A tyrosine stands out from one helix of Chlamydia shikimate kinase, offering a broad aromatic face beside a patch of leucines that runs into a loop. This is the target site for a 63-residue minibinder. All structures and outcomes described here come from computation, not from measurement.

Target sequence: MNIFLCGLPTVGKTLFGKAFAKYLSISFFDIDDLIVSNYSNKLYSSAREVFQAVGEKEFASLEVQALLALPPNHSIIALGGGTIMHQEAFDIIKNKGTLVYLSLPITDIYKRLLQRGLPARFEKAASVKEVLQQRINRMQCIADYHFPLNHVNLLDEHSLSSACESLNTLLNL

Starting binder: MSFKKFISLLKKFGLNDREIELGKRLFRELASANGESAEDFEINSEQAWRIFKKAAGFDNYDQ

Predicted complex (target, then binder):
């Protein structure tokens, strides 16, 4: 069984996902990293750069290809911010494992976006608020499990370990 | 962050006209409290968040 993590930008999917994979002693993959490493012999250093170069349609195709290349089992996968918005990608995710929505209060997300900058997908959006709400609604509807991170300090090893234990219990692993 | 950049950011996030006007007022009040005009005043990210949160009404958004 694979465990897929989705969540809004800045929620900490990659940091938490790596900790959880280490907790379970299994592999970790980040879809954005797979896209970058597989695209153009690492000509680009980030998913932002790839997205800007190829656009949304081609980026969605790269996401599907990365998902299809995943191992058959026993991995933690951090999804990109828009991955679950594409039906083809969602169908693959549902066939390969369990989807967990990592959440924060929306005000925490806004604060982090104001401080860290907008992801590439949002640079051309007419309204950041509307895009975020659409993604929240989608993830709440489709995720098999919801797991809040608002009380987790991702920089504190004790907090991370406690959160991993809680998620392990929620998933009955 | 300048006044112009901050107001552009409020619009980008999708705040309505009333919320944007409140954000402008709060920025100007902060500039005045620091003895500066709004056009010469710059805010840091903490100040930007405080004004944004009040303008958008997010004090109770967690509900």
């Amino acid at each position: 069984m694979n465990i897929f993590l989705c969540g809004l930008p800045t929620v900490g999917k990659t940091l938490f996902g790596k900790a959880f994979a280490k907790y379970l002693s299994i592999s970790f993959f980040d879809i954005d990293d797979l896209i970058v490493s597989n695209y153009s012999n690492k000509l680009y250093s980030s998913a932002r750069e790839v997205f800007q170069a190829v656009g949304e349609k081609e980026f969605a195709s790269l996401e599907v290809q990365a998902l299809l290349a995943l191992p058959p089992n026993h991995s933690i996968i951090a999804l990109g911010g828009g991955t679950i918005m594409h039906q083809e990608a969602f169908d693959i995710i549902k066939n390969k494992g369990t989807l967990v929505y990592l959440s924060l209060p929306i005000t925490d997300i806004y604060k982090r976006l104001l401080q860290r900058g907008l992801p590439a997908r949002f640079e051309k959006a007419a309204s950041v608020k509307e895009v975020l709400q659409q993604r929240i609604n989608r993830m709440q509807c489709i995720a098999d499990y919801h797991f809040p991170l608002n009380h987790v300090n991702l920089l504190d090893e004790h907090s991370l370990s406690s959160a991993c234990e809680s998620l392990n219990t929620l998933l009955n692993l | 962050m300048s006044f112009k950049k901050f107001i552009s950011l409020l619009k980008k996030f999708g705040l309505n006209d009333r919320e944007i006007e409140l954000g402008k007022r709060l920025f100007r009040e902060l500039a005045s409290a620091n003895g500066e005009s709004a056009e010469d005043f710059e805010i840091n990210s903490e100040q930007a968040w405080r004004i944004f949160k009040k303008a958008a009404g997010f004090d109770n958004y967690d509900q």

At the start, the binder's first helix sets Leu9, Lys12 and Phe13 against the leucine patch and its surroundings. Trp49 and Phe52, on its third helix, meet the target's Tyr110 and Leu114, while Phe58 and Tyr61, in its tail loop, reach the target's Thr107. Every swap is in the binder, and each variant is compared with the current lead, the best design so far.

## Position 62

What happens with p.Asp62Val, in the tail?

Prediction: The swap is neutral. Neither aspartate nor valine holds a steady contact with the target, so removing this charge seems to matter little. The starting design remains the current lead.

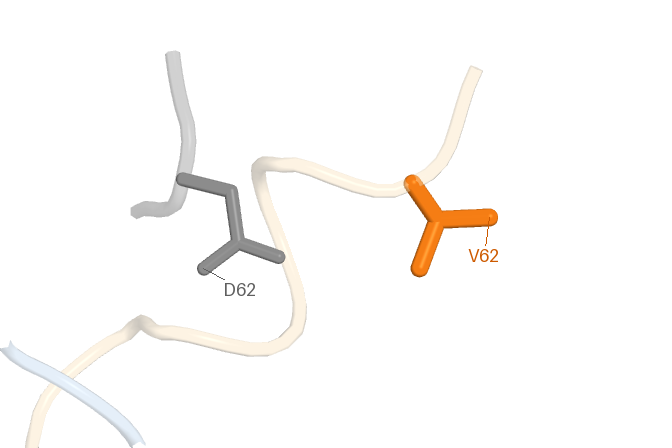
The p.Asp62Val swap, with the old binder laid onto the new pose, the old side chain gray and the new orange; target residues, blue in close-ups, are too distant to appear. In every panel, a dashed line is a polar contact in that particular model; the text follows the consensus of the predictions, so the two can differ.

## Position 58

How does p.Phe58Ile, earlier in the tail, compare?

Prediction: It ranks about level, and is not kept. Phenylalanine lies against the target's Thr107 and Tyr110, whereas the smaller isoleucine reaches only Thr107. The ring's contact with Tyr110 therefore looks dispensable here.

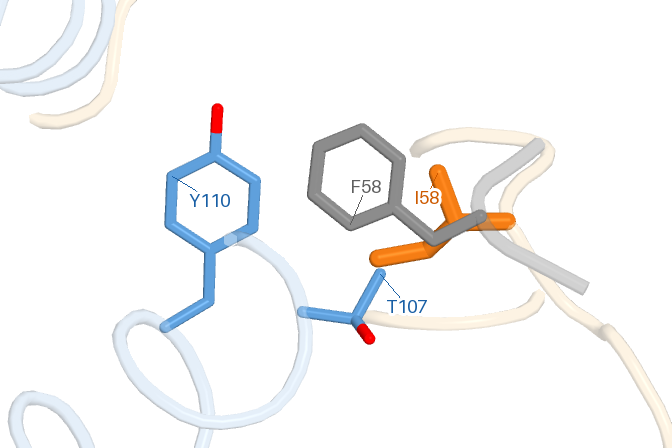
The p.Phe58Ile swap beside target Thr107 and Tyr110.

## Position 52

What does a larger ring, p.Phe52Trp, do in the third helix?

Prediction: This variant ranks far lower. Phe52 rests on the target's Tyr110 and Leu114, but with tryptophan the binder cannot be placed reliably. The double ring may fit poorly in a space that suits a single one. Phe52 stays.

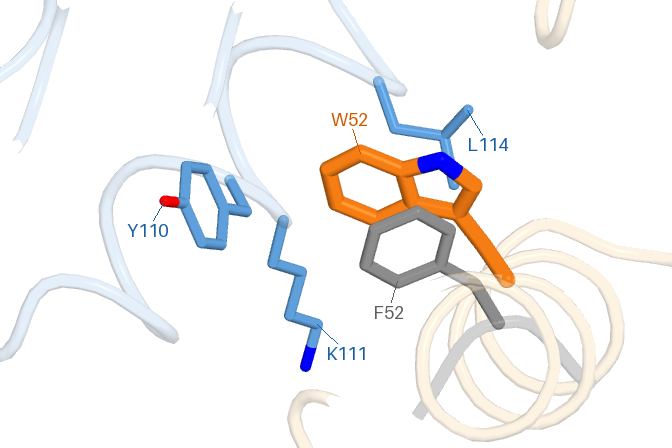
The p.Phe52Trp swap with target Tyr110, Lys111 and Leu114.

## Positions 13, 40 and 61

What follows from combining p.Phe13Leu in the first helix, p.Asp40Thr in a connecting loop and p.Tyr61Gln in the tail?

Prediction: The combination is deleterious and is dropped. In the current lead, Phe13 touches the target's Tyr110, Leu113, Leu114, Leu118 and Val128, and shares a backbone hydrogen bond with Lys129. Binder Tyr61 meets target Ile106 and Thr107, while Asp40 has no steady partner. The variant yields no trustworthy pose. Losing either ring could cost packing, but the three effects cannot be separated here.

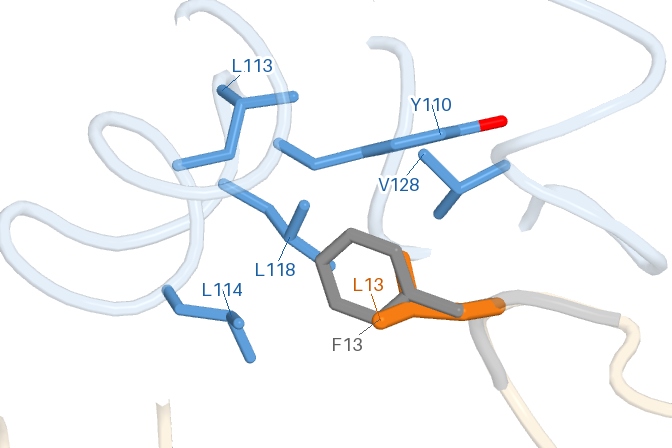
The p.Phe13Leu swap, laid onto the earlier design's pose, with target Tyr110, Leu113, Leu114, Leu118 and Val128.

## Position 9

How does the first helix respond to p.Leu9Phe?

Prediction: The variant ranks higher and becomes the current lead. Leucine touches only the target's Leu114, while phenylalanine spans Leu113, Leu114 and Leu118. Binder Phe13 gives up those leucines, settles against target Lys129 and gains a backbone hydrogen bond with Val128. Binder Met1 also reaches Leu114. The broader ring plausibly covers the nonpolar patch better and lets its neighbor engage the target's backbone.

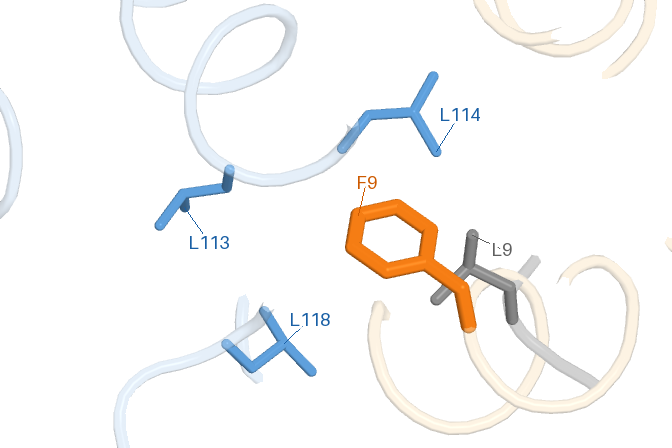
The p.Leu9Phe swap with target Leu113, Leu114 and Leu118.

## Leucine at position 58

With Phe9 in place, what comes of p.Phe58Leu in the tail?

Prediction: The swap is beneficial, and Leu58 is carried forward. Both the old ring and the new leucine lean on the target's Tyr110, and binder Ser45 gains a contact with target Gln115. Leucine may let the binder sit a little differently, though the unchanged partner at position 58 explains little.

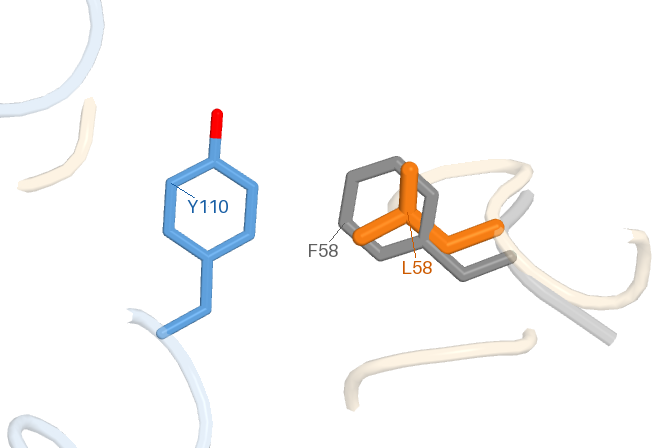
The p.Phe58Leu swap beside target Tyr110.

## Positions 12, 40 and 56

Where does a variant rank with p.Lys12Trp in the first helix, p.Asp40Thr in the connecting loop and p.Ala56Met in the third helix?

Prediction: It ranks higher, and all three swaps enter the current lead. Lys12 lies against the target's Leu118 and Glu123 and hydrogen-bonds to the backbone of Phe122, Glu123 and Val128. Tryptophan trades those bonds for nonpolar packing against Leu118, Pro119, Phe122 and Val128. Met56 reaches target Tyr110, which alanine does not, and position 40 stays off the interface.

Meanwhile binder Phe9 exchanges target Leu118 for Gly117, and Ser45 loses its contact. Burying more hydrophobic surface at both ends of the site is a likely explanation, but no single swap can take the credit.

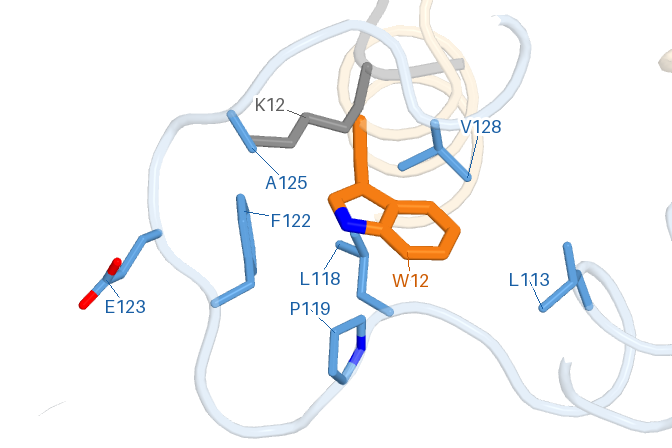
The p.Lys12Trp swap with target Leu113, Leu118, Pro119, Phe122, Glu123, Ala125 and Val128.

## Position 61

What does the tail swap p.Tyr61Gln do alone?

Prediction: It is strongly deleterious, so Tyr61 stays. In the current lead this tyrosine no longer has a steady target contact, and glutamine makes none either. Binder Phe9 loses target Gly117, which hardly explains so large a fall. The ring might instead support the binder's own structure.

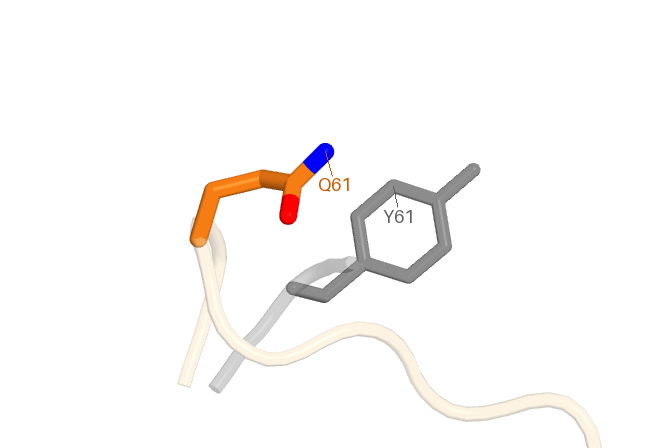
The p.Tyr61Gln swap, with the old binder laid onto the new pose and no target residue near enough to draw.

## Methionine at position 52

How does a flexible side chain, p.Phe52Met, fare in the third helix?

Prediction: It ranks far lower and is set aside. The packing of Phe52 against target Tyr110 and Leu114 gives way to an uncertain pose. Since tryptophan also fares badly, hydrophobicity alone seems insufficient, and the size and flatness of the phenyl ring probably matter.

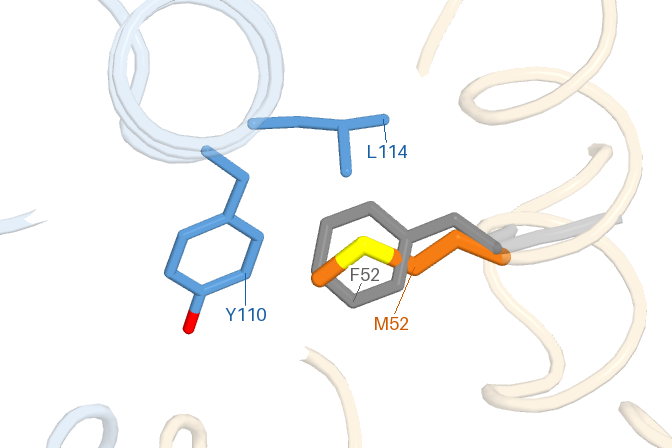
The p.Phe52Met swap with target Tyr110 and Leu114.

## Position 5

What is the effect of reversing a charge in the first helix with p.Lys5Glu?

Prediction: The ranking is essentially unchanged. Lysine only grazes the target's Leu118, and glutamate makes no lasting contact. Charge appears unimportant at this edge of the interface, and the current lead keeps Lys5.

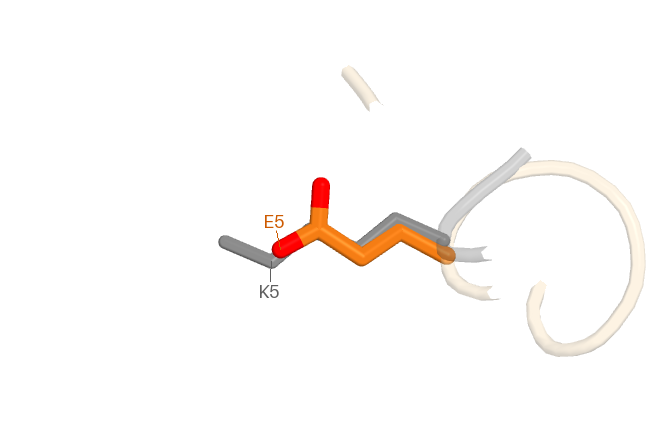
The p.Lys5Glu swap, with no target residue close enough to show.

## Leucine at position 9

What if p.Phe9Leu restores the original residue in the first helix?

Prediction: The reversal is strongly deleterious. Phe9 covers the target's Leu113, Leu114 and Gly117, and with leucine no dependable pose emerges. Leucine is tolerated in the starting design, so the swaps adopted since may rely on this ring, which is retained.

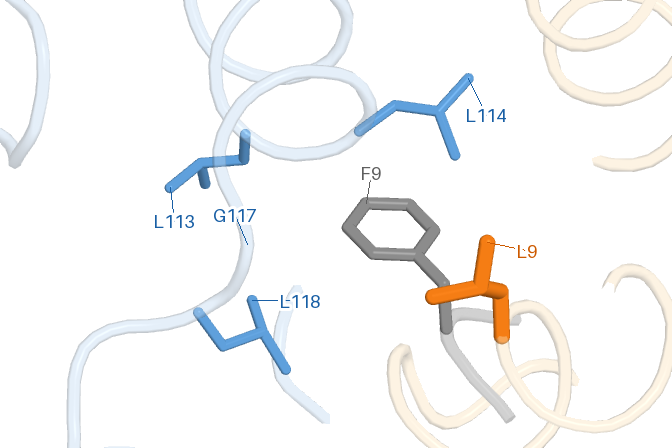
The p.Phe9Leu swap with target Leu113, Leu114, Gly117 and Leu118.

## Positions 5, 9 and 12

How do p.Lys5Val, p.Phe9Tyr and p.Trp12Tyr act together along the first helix?

Prediction: The variant ranks far lower, and none is kept. In the current lead, Lys5 brushes target Leu118, Phe9 covers Leu113, Leu114 and Gly117, and Trp12 spans Leu118, Pro119, Phe122 and Val128. The variant's placement is too uncertain to read contacts from. Tyr9 could push a hydroxyl into a nonpolar patch, and Tyr12 offers less surface than tryptophan, but neither effect is isolated.

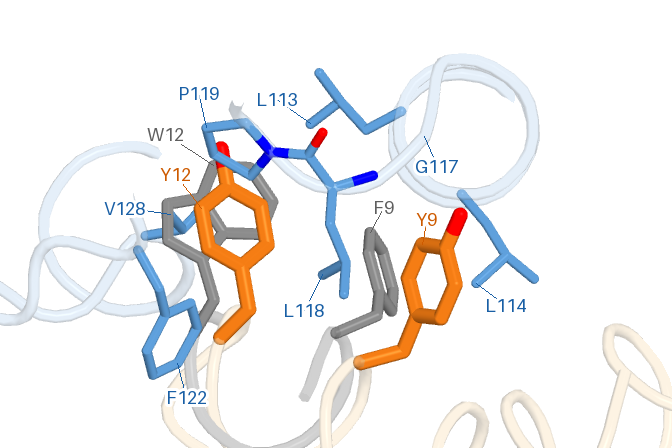
The p.Trp12Tyr and p.Phe9Tyr swaps with target Leu113, Leu114, Gly117, Leu118, Pro119, Phe122 and Val128.

## Alanine at position 9

Where does p.Phe9Ala, in the same helix, leave the design?

Prediction: Far below the current lead, which stands. In place of the ring's contacts with target Leu113, Leu114 and Gly117, alanine just skims Leu114. Binder Phe13 returns to Leu113 and Leu114, losing its packing against Lys129 and its backbone bond with Val128, and Met1 loses its contact too. This largely undoes the earlier rearrangement, suggesting that Phe9 both covers the patch and positions Phe13.

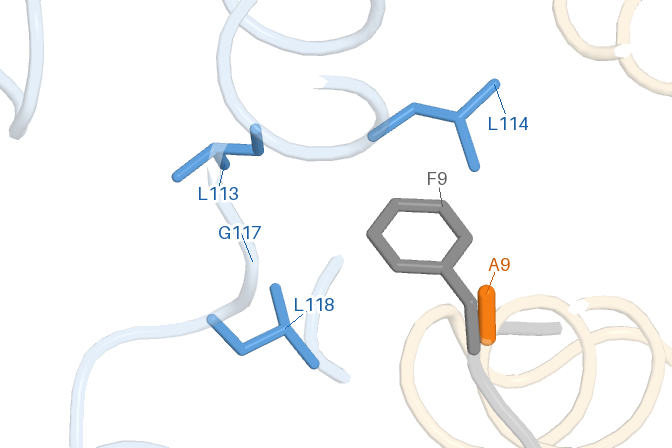
The p.Phe9Ala swap with target Leu113, Leu114, Gly117 and Leu118.

## Position 23

What does one added methyl group, p.Gly23Ala, do in the second helix?

Prediction: It is strongly deleterious, and Gly23 stays. Neither residue steadily touches the target, yet binder Met1, Phe9 and Trp12 lose target Leu114, Gly117 and Pro119, respectively. Glycine may allow the binder's helices to pack closely, so that even a methyl group disturbs the first helix.

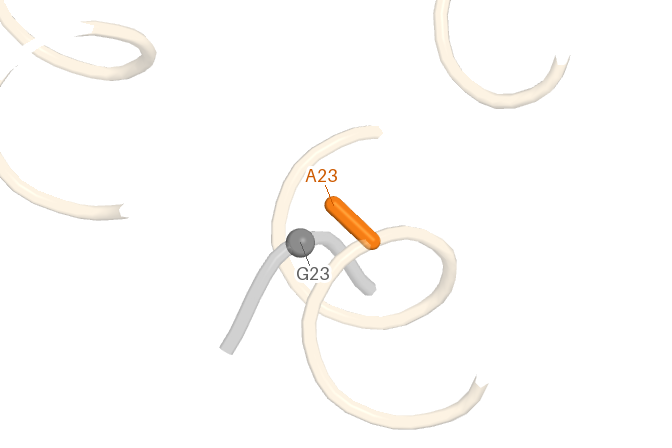
The p.Gly23Ala swap, with no target residue within drawing distance.

## Positions 21, 43 and 61

What results from p.Glu21Ala in the second helix, p.Ile43Ala in the connecting loop and p.Tyr61Gln in the tail?

Prediction: Together they rank far lower and are discarded. None of these positions has a steady target contact before or after. Still, the pose shifts, and binder Ala48, Trp49 and Phe52 lose target Leu114, Thr107 and Tyr110, respectively. Internal support for the third helix may be weakened. Because p.Tyr61Gln is strongly deleterious alone, the other two swaps cannot be judged.

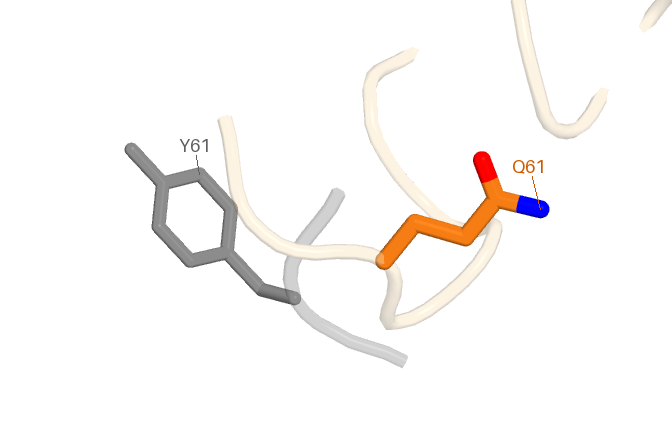
The p.Tyr61Gln swap in this variant, with the old binder laid onto the new pose and no target residue near enough to draw.

## Isoleucine at position 58

How does moving a side-chain branch, p.Leu58Ile, play out in the tail?

Prediction: The swap is neutral, and Leu58 remains. Both isomers rest against the target's Tyr110. Although leucine outranks phenylalanine in an earlier design and isoleucine only matches it in another, this direct comparison shows no clear preference between the isomers.

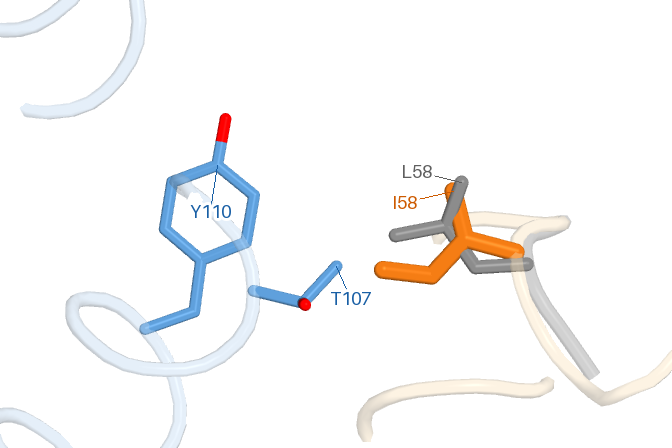
The p.Leu58Ile swap with target Thr107 and Tyr110.

## Positions 8, 30 and 52

What happens with p.Ser8Ala, p.Leu30Val and p.Phe52Met, in the first, second and third helices?

Prediction: This set is strongly deleterious and is not adopted. In the current lead, Ser8 lightly brushes target Leu118, Leu30 has no steady target partner, and Phe52 sits on Tyr110 and Leu114. The variant finds no convincing pose. Since p.Phe52Met does the same alone, it could account for the whole loss.

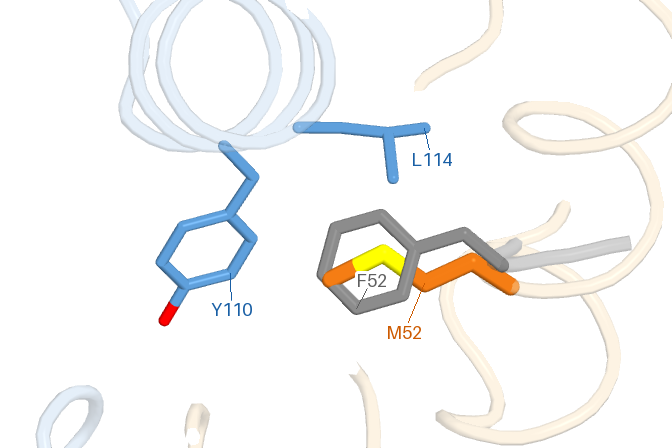
The p.Phe52Met swap in this variant, beside target Tyr110 and Leu114.

## What this target wants

The best design carries p.Leu9Phe, p.Lys12Trp, p.Asp40Thr, p.Ala56Met and p.Phe58Leu. It ranks far higher than the start, and its interface is predicted with confidence.

Final binder: MSFKKFISFLKWFGLNDREIELGKRLFRELASANGESAETFEINSEQAWRIFKKAMGLDNYDQ

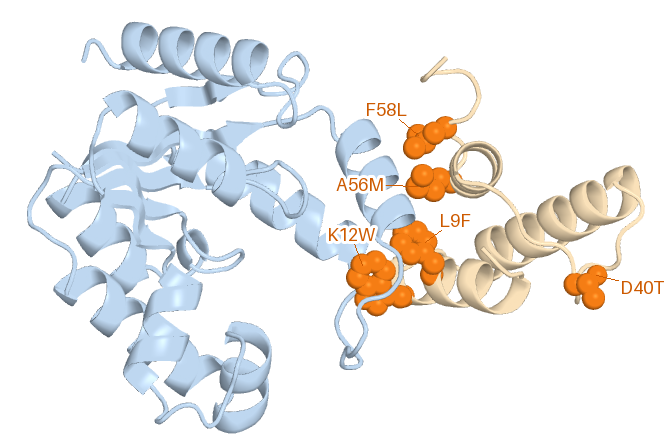
The final complex, with the target pale blue, the binder pale orange and side chains that differ from the start as orange spheres.

The predictions favor a hydrophobic, largely aromatic face with two parts. On the binder's first helix, phenylalanine at position 9 covers the target's Leu113, Leu114 and Gly117. Trp12, adopted alongside other swaps, lies across target Leu118, Pro119, Phe122 and Val128. Phe13 packs against target Tyr110, Val128 and Lys129, while its backbone hydrogen-bonds with Ser127, Val128 and Lys129.

The second part gathers around the target's Tyr110. Binder Trp49 spans target Thr107, Tyr110, Lys111 and Leu114, though no variant tests it. Phenylalanine is favored at position 52, and Met56 and an aliphatic residue at 58, leucine or isoleucine, add cover for the tyrosine. Binder Met1 and Ala48 complete the packing around target Leu114.

The predictions disfavor smaller side chains at binder position 9, and tryptophan or methionine at 52. They tolerate the charge changes tried at 5 and 62, but disfavor alanine for Gly23 and glutamine for Tyr61, so a residue with no steady target contact is not necessarily free to change.